A methionine on a β-strand, flanked by valines and a nearby phenylalanine, gives this site a greasy centre within a charged rim. The target is a polymerase beta nucleotidyltransferase domain-containing protein from Alphaproteobacteria, and the binder is a 94-residue minibinder that meets it with its second and third helices. Every structure and binding outcome here is computed, not measured.

Target sequence: MTVWLRAAMAGATANLQTAFLFGSAIDPKAVARDIDIVLVTKEGAGEKGWHAIRDWRDRLAVDFEERFHMPLSAMVVTPSEWAEIDGVVVREREVLI

Starting binder: NKLRLSAKIAGEELVFEVDENDYEALKEALREIAEAAAEAFEEGKLKPREFSAEVVMAAFEVHEQFRERNPGAKLSELFKIVKKMIEDLEKLQQ

A model of the two together, with the target as the first chain:
């Protein structure tokens, strides 16, 4: 699952700074119902870069659900938006890239 | 013009109709999302670890849909509300 996600993200690095897995998916004692991801765009990517990552994310979610039979939910945020949610609502996480 | 915003909480879909550029209606939709998550939590449909992520993702879904018609919409204003709701719930669980 994470190996596949990391491989998919290697193709999106033009506008993607980092990505994190969080929520129940990182808890070894939980049975995950879905996969929650944070996608942080590159500094300076602007609205065009944000839309590019959002469109790529929509395709990724379709491909993920077809392969793993599980919904993927991903928020696309700028670095400044990430700074506001990091440590408050997304505390424990696994770095995908 | 009206926007149809949707989000899922514990497998159930919530639908909101808000006027374009109506930030107050968007904030009210967030409060309803938080209430639905709290109800699902009390019914045992969400575990404590799932609650914050569920609210955050649902809030982001409605904001993203709203942003399509409002390119200047700021996520930071929305997340101030979400942050407070999560903090308030965590204090009650202590």

## Candidate 1

Does E68W/E90Y help or hurt?

Result: It hurts predicted binding. Binder Glu68 and Glu90 form salt bridges with target Arg54 and Arg91. The new tryptophan rests on target His51, while the tyrosine finds no steady partner. Losing these charge pairs probably outweighs the new packing.

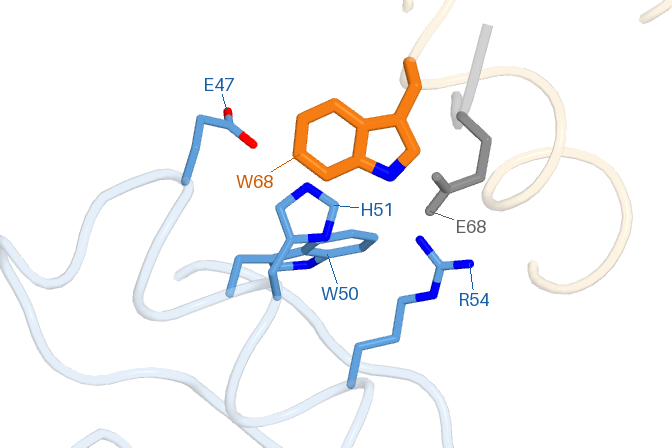
E68W near target Arg54 and His51, with the old binder laid onto the new pose: old side chain gray, new one orange, target residues blue. The close-ups each come from a single predicted structure, whose polar contacts are dashed; the description keeps to bonds found in a majority of the models.

## Candidate 2

Is there any binding benefit from R49S/L75Y?

Result: No predicted benefit, no harm. Binder Ser49 gives up the arginine's salt bridge to target Asp27, and Tyr75 lies against target Glu81 as leucine does. That bridge may be dispensable. The starting binder remains the working design.

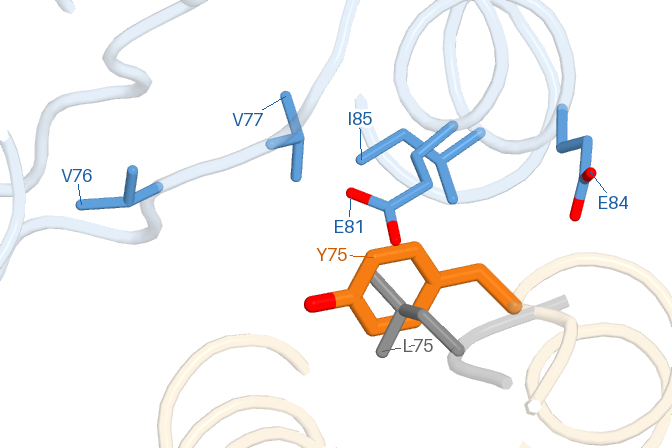
L75Y beside target Glu81, Glu84 and Ile85.

## Candidate 3

Does binding rise after E50K/K83R?

Result: No, the prediction stays flat. Reversing the charge at binder position 50 trades a salt bridge with target Arg33 for bridges with target Asp34 and Asp36, so this mixed patch seems to accept either sign. Binder Arg83 keeps the lysine's contact with target Val88.

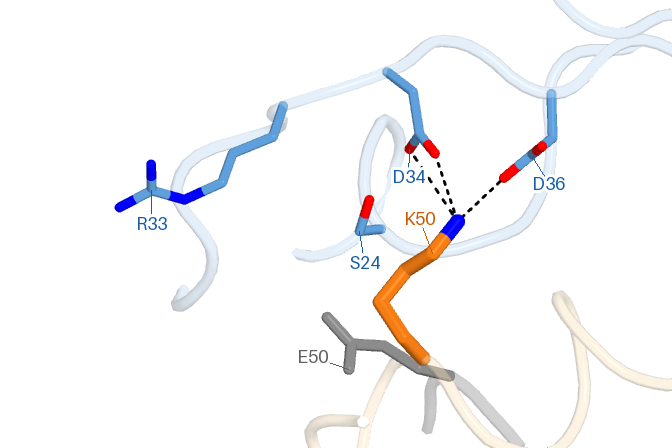
E50K among target Arg33, Asp34 and Asp36.

## Candidate 4

Could F79Q/K84N boost binding?

Result: No, predicted binding drops sharply, and the binder cannot be placed reliably. Binder Phe79 covers target Ile85 in the working design, whereas Lys84 has no steady partner. Losing the hydrophobic ring is the likelier cause, though the edits are not separated.

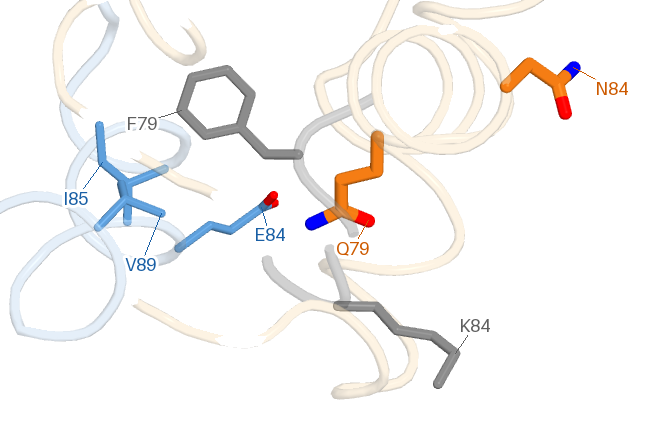
F79Q/K84N with target Glu84, Ile85 and Val89.

## Candidate 5

Does R49S/L89F make the binder stick better?

Result: Yes, modelled binding improves. Neither new side chain holds a steady target contact, so their contacts do not explain the gain. Elsewhere, binder Val56 picks up target Phe22 and binder Phe79 picks up target Met75, which may reflect a small reseating. Both edits enter the working design.

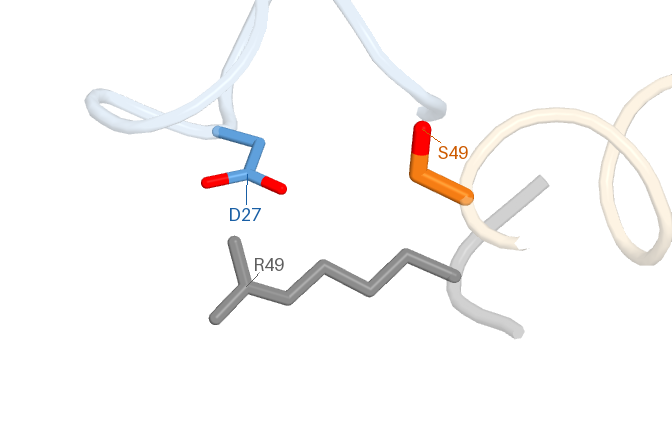
R49S near target Asp27.

## Candidate 6

Does M57W/R67Q help or hurt?

Result: It hurts badly in the prediction, leaving no trustworthy bound arrangement. In the working design, binder Met57 nestles against target Phe22, Asp36 and the Ser73–Met75 strand, while binder Arg67 lies on target Trp50 and pairs with Glu81. Tryptophan may be too bulky here, and glutamine removes a charge.

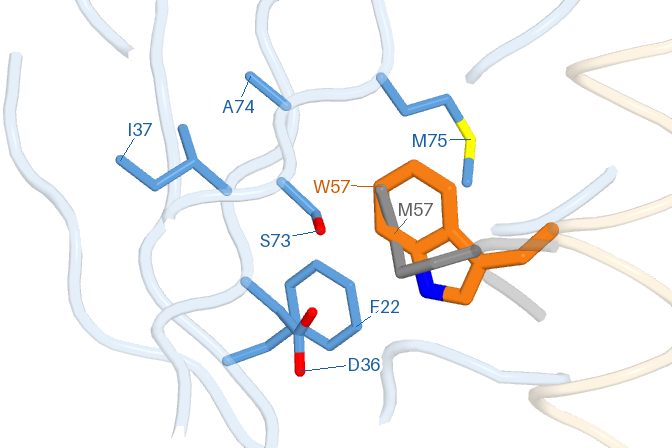
M57W with target Phe22, Asp36 and Ser73–Met75.

## Candidate 7

Does E54Q/F60E bring any benefit?

Result: None. It is a major predicted liability. Binder Gln54 removes a like-charge approach to target Asp34. However, replacing binder Phe60 loses target Val76 and puts a carboxylate against target Met75. A charge on this greasy strand probably costs more than any relief gained.

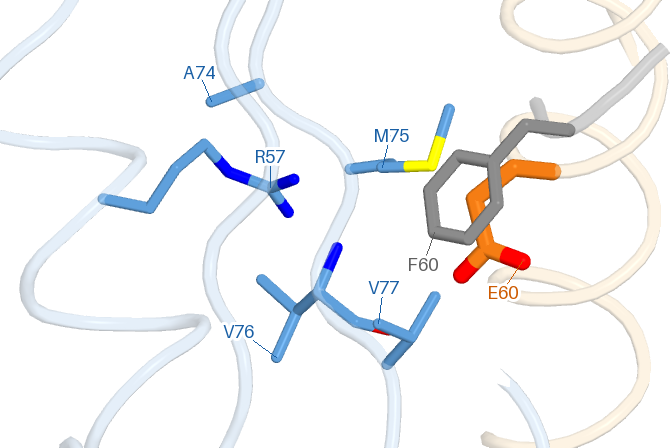
F60E beside target Met75, Val76 and Val77.

## Candidate 8

Does binding rise after E50D/M57F?

Result: No, computed binding falls. Binder Asp50 loses the glutamate's faint touch on target Arg33. Phe57 reaches the same target residues as methionine, but binder Val56 slips off target Phe22. A rigid ring may fit less comfortably than a flexible chain.

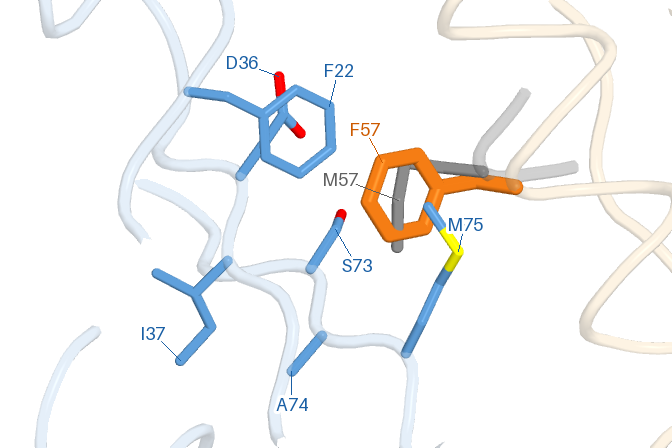
M57F with target Phe22, Asp36 and Ser73–Met75.

## Candidate 9

Could E64Y/F79Y strengthen the interaction?

Result: No, it is expected to weaken it greatly. Binder Tyr64 hydrogen-bonds to the backbone of target Val76 but forfeits the glutamate's salt bridge to target Arg57. Binder Tyr79 keeps target Val89 while losing Met75 and Ile85. The new hydrogen bond seems poor compensation.

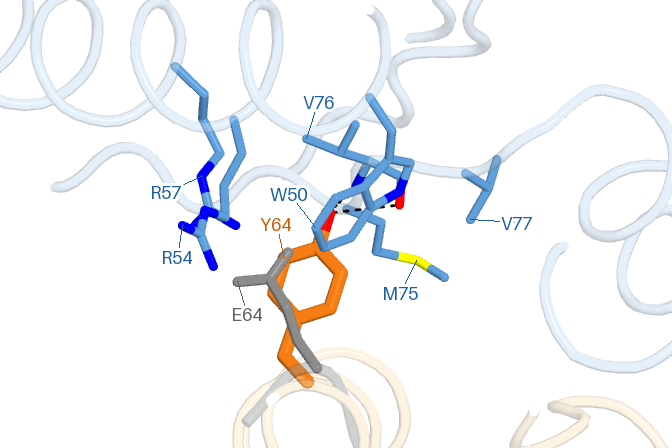
E64Y among target Trp50, Arg54, Arg57 and Val76.

## Candidate 10

Does F60W/L75Q give a better grip?

Result: No, it makes predicted binding worse. Binder Trp60 touches target Met75 and Val76 just as phenylalanine does, so its bulk adds no partner. Binder Gln75 exchanges leucine's packing on target Ile85 for a hydrogen bond to Glu81. Either edit could be responsible.

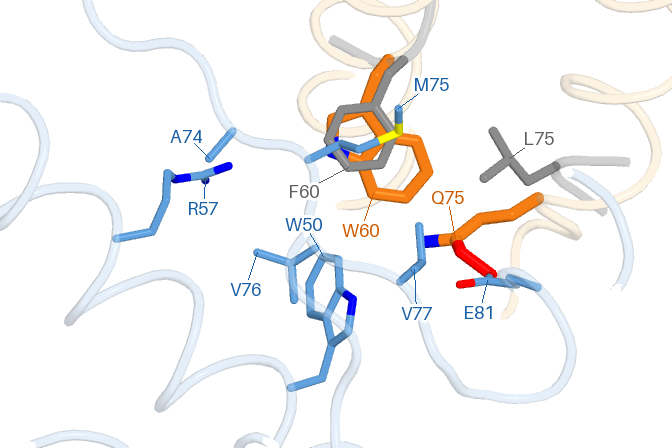
F60W/L75Q with target Met75, Val76 and Glu81.

## Candidate 11

Does E50V/E90I help or hurt?

Result: It hurts, by the prediction. Binder Val50 settles against target Ser24, but Ile90 loses the salt bridge to target Arg91 and gains nothing. Together with Candidate 1, this suggests that the acid at position 90 is useful.

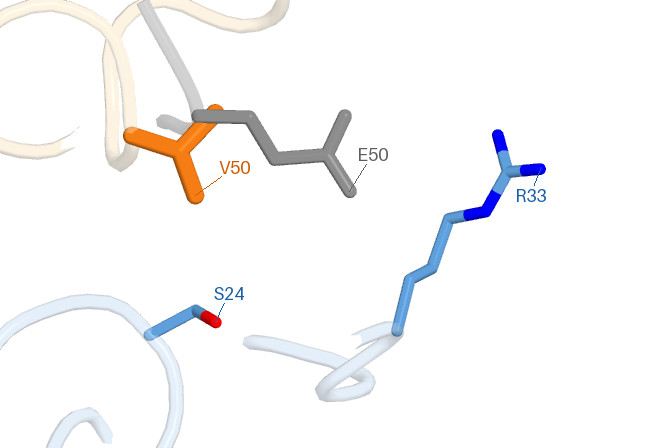
E50V near target Ser24 and Arg33.

## Candidate 12

Is there any benefit from S76T/K83R?

Result: Yes, a predicted benefit. Binder Thr76 trades serine's hydrogen bond to target Glu84 for packing against both Glu81 and Glu84. Binder Arg83 now forms a salt bridge with that Glu84 and reaches target Val89 as well as Val88. K83R brings no net gain in Candidate 3, so context may matter. Both edits join the working design.

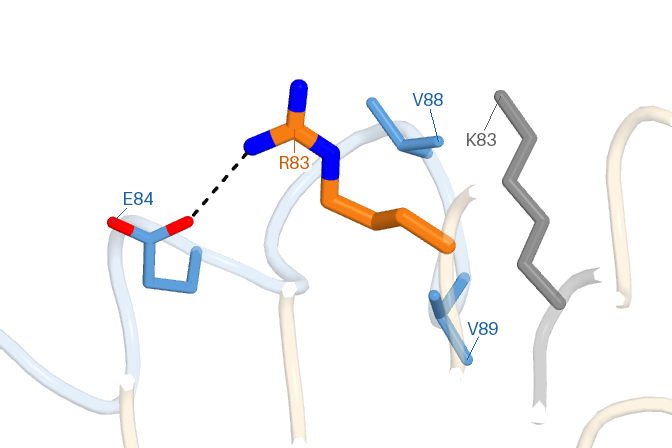
K83R with target Glu84, Val88 and Val89.

## Candidate 13

Does binding rise after F60W/F79A?

Result: No, it falls in the model, and the binder shifts. Binder Trp60 adds target Val77, but Ala79 gives up the ring's contacts with target Val77, Glu81, Glu84 and Ile85, touching Val88 instead. Alanine is probably too small to brace this helix.

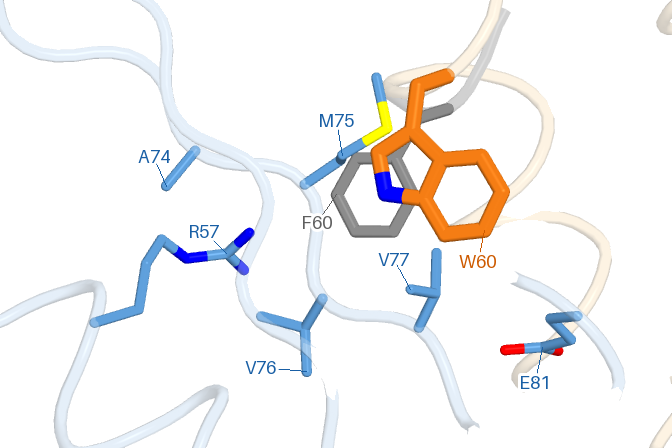
F60W beside target Met75, Val76 and Val77.

## Candidate 14

Could S49M/I86L boost binding?

Result: No, it is predicted to reduce it. Binder Met49 replaces serine's hydrogen bond to target Asp27, present in the working design, with simple packing. Binder Leu86 keeps target Val89, while binder Phe79 and Lys80 lose target Glu84. The lost bond or the reshaped packing could explain the decline.

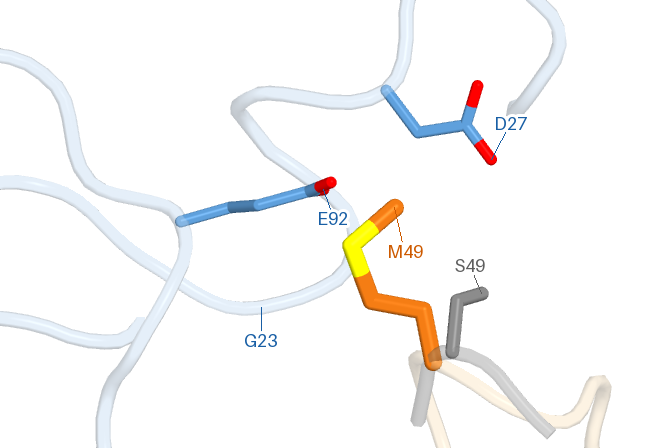
S49M near target Gly23 and Asp27.

## Candidate 15

Does R67E/L75V make the binder stick better?

Result: No, modelled binding is much worse. Binder Arg67 pairs with target Glu47 and lies on Trp50. Glutamate abandons both for target Arg54, which binder Glu68 then loses. Binder Val75 still touches target Glu81, so the charge reversal is the likelier cause.

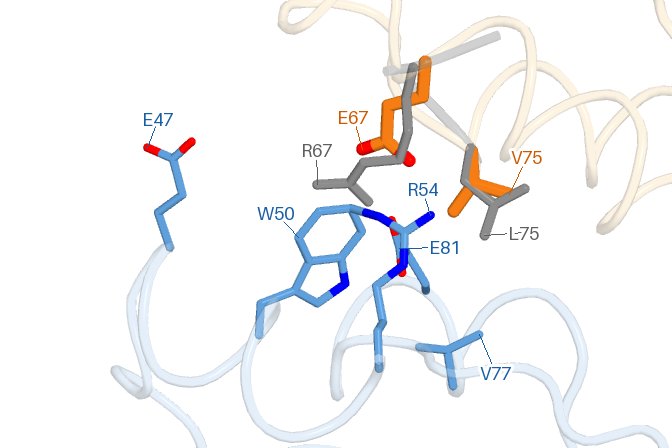
R67E/L75V with target Glu47, Trp50, Arg54 and Glu81.

## Candidate 16

Does E61Q/I86V help or hurt?

Result: It helps predicted binding. Binder Gln61 only grazes target Ser73, as glutamate does, and the smaller Val86 still meets target Val89. These unchanged contacts do not explain the gain. Both edits are kept.

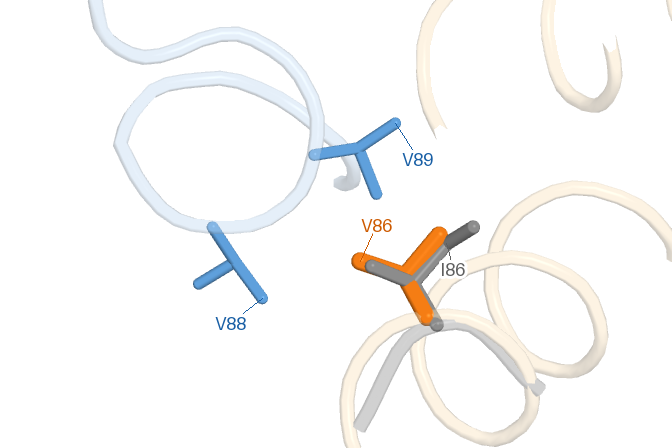
I86V beside target Val88 and Val89.

## What the predictions favor

The best design is Candidate 16, carrying R49S/E61Q/S76T/K83R/I86V/L89F. Its predicted binding is far better than the starting binder's, and its interface is modelled with confidence.

Final binder: NKLRLSAKIAGEELVFEVDENDYEALKEALREIAEAAAEAFEEGKLKPSEFSAEVVMAAFQVHEQFRERNPGAKLTELFKIVRKMVEDFEKLQQ

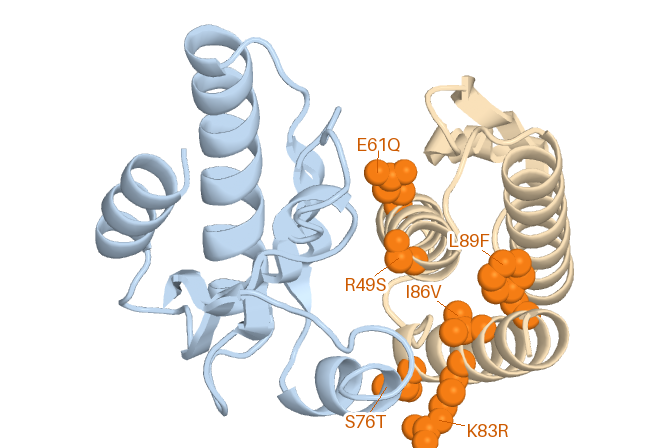
The final complex, with the target pale blue, the binder pale orange and side chains that differ from the start as orange spheres.

Because the edits come in pairs, preferences at single positions are inferences. At the centre, the predictions favor a close hydrophobic fit: binder Val56 and flexible Met57 against target Phe22 and Met75, Phe60 on target Met75 and Val76, and Phe79 on target Val77 and Ile85. Compact Val86 suits target Val89, while binder Thr76 and Arg83 suit the stretch from target Glu81 to Val88.

At the rim, they favor complementary charges: binder Glu64, Glu68 and Glu90 facing target Arg57, Arg54 and Arg91, and binder Arg67 beside target Glu47 and Trp50. Serine suffices at binder position 49.

The changes to avoid are rings at binder position 57, extra bulk or charge at 60, polar or small replacements at 79, loss of the positive charge at 67, and hydrophobic side chains in place of the acids that pair with the target's arginines.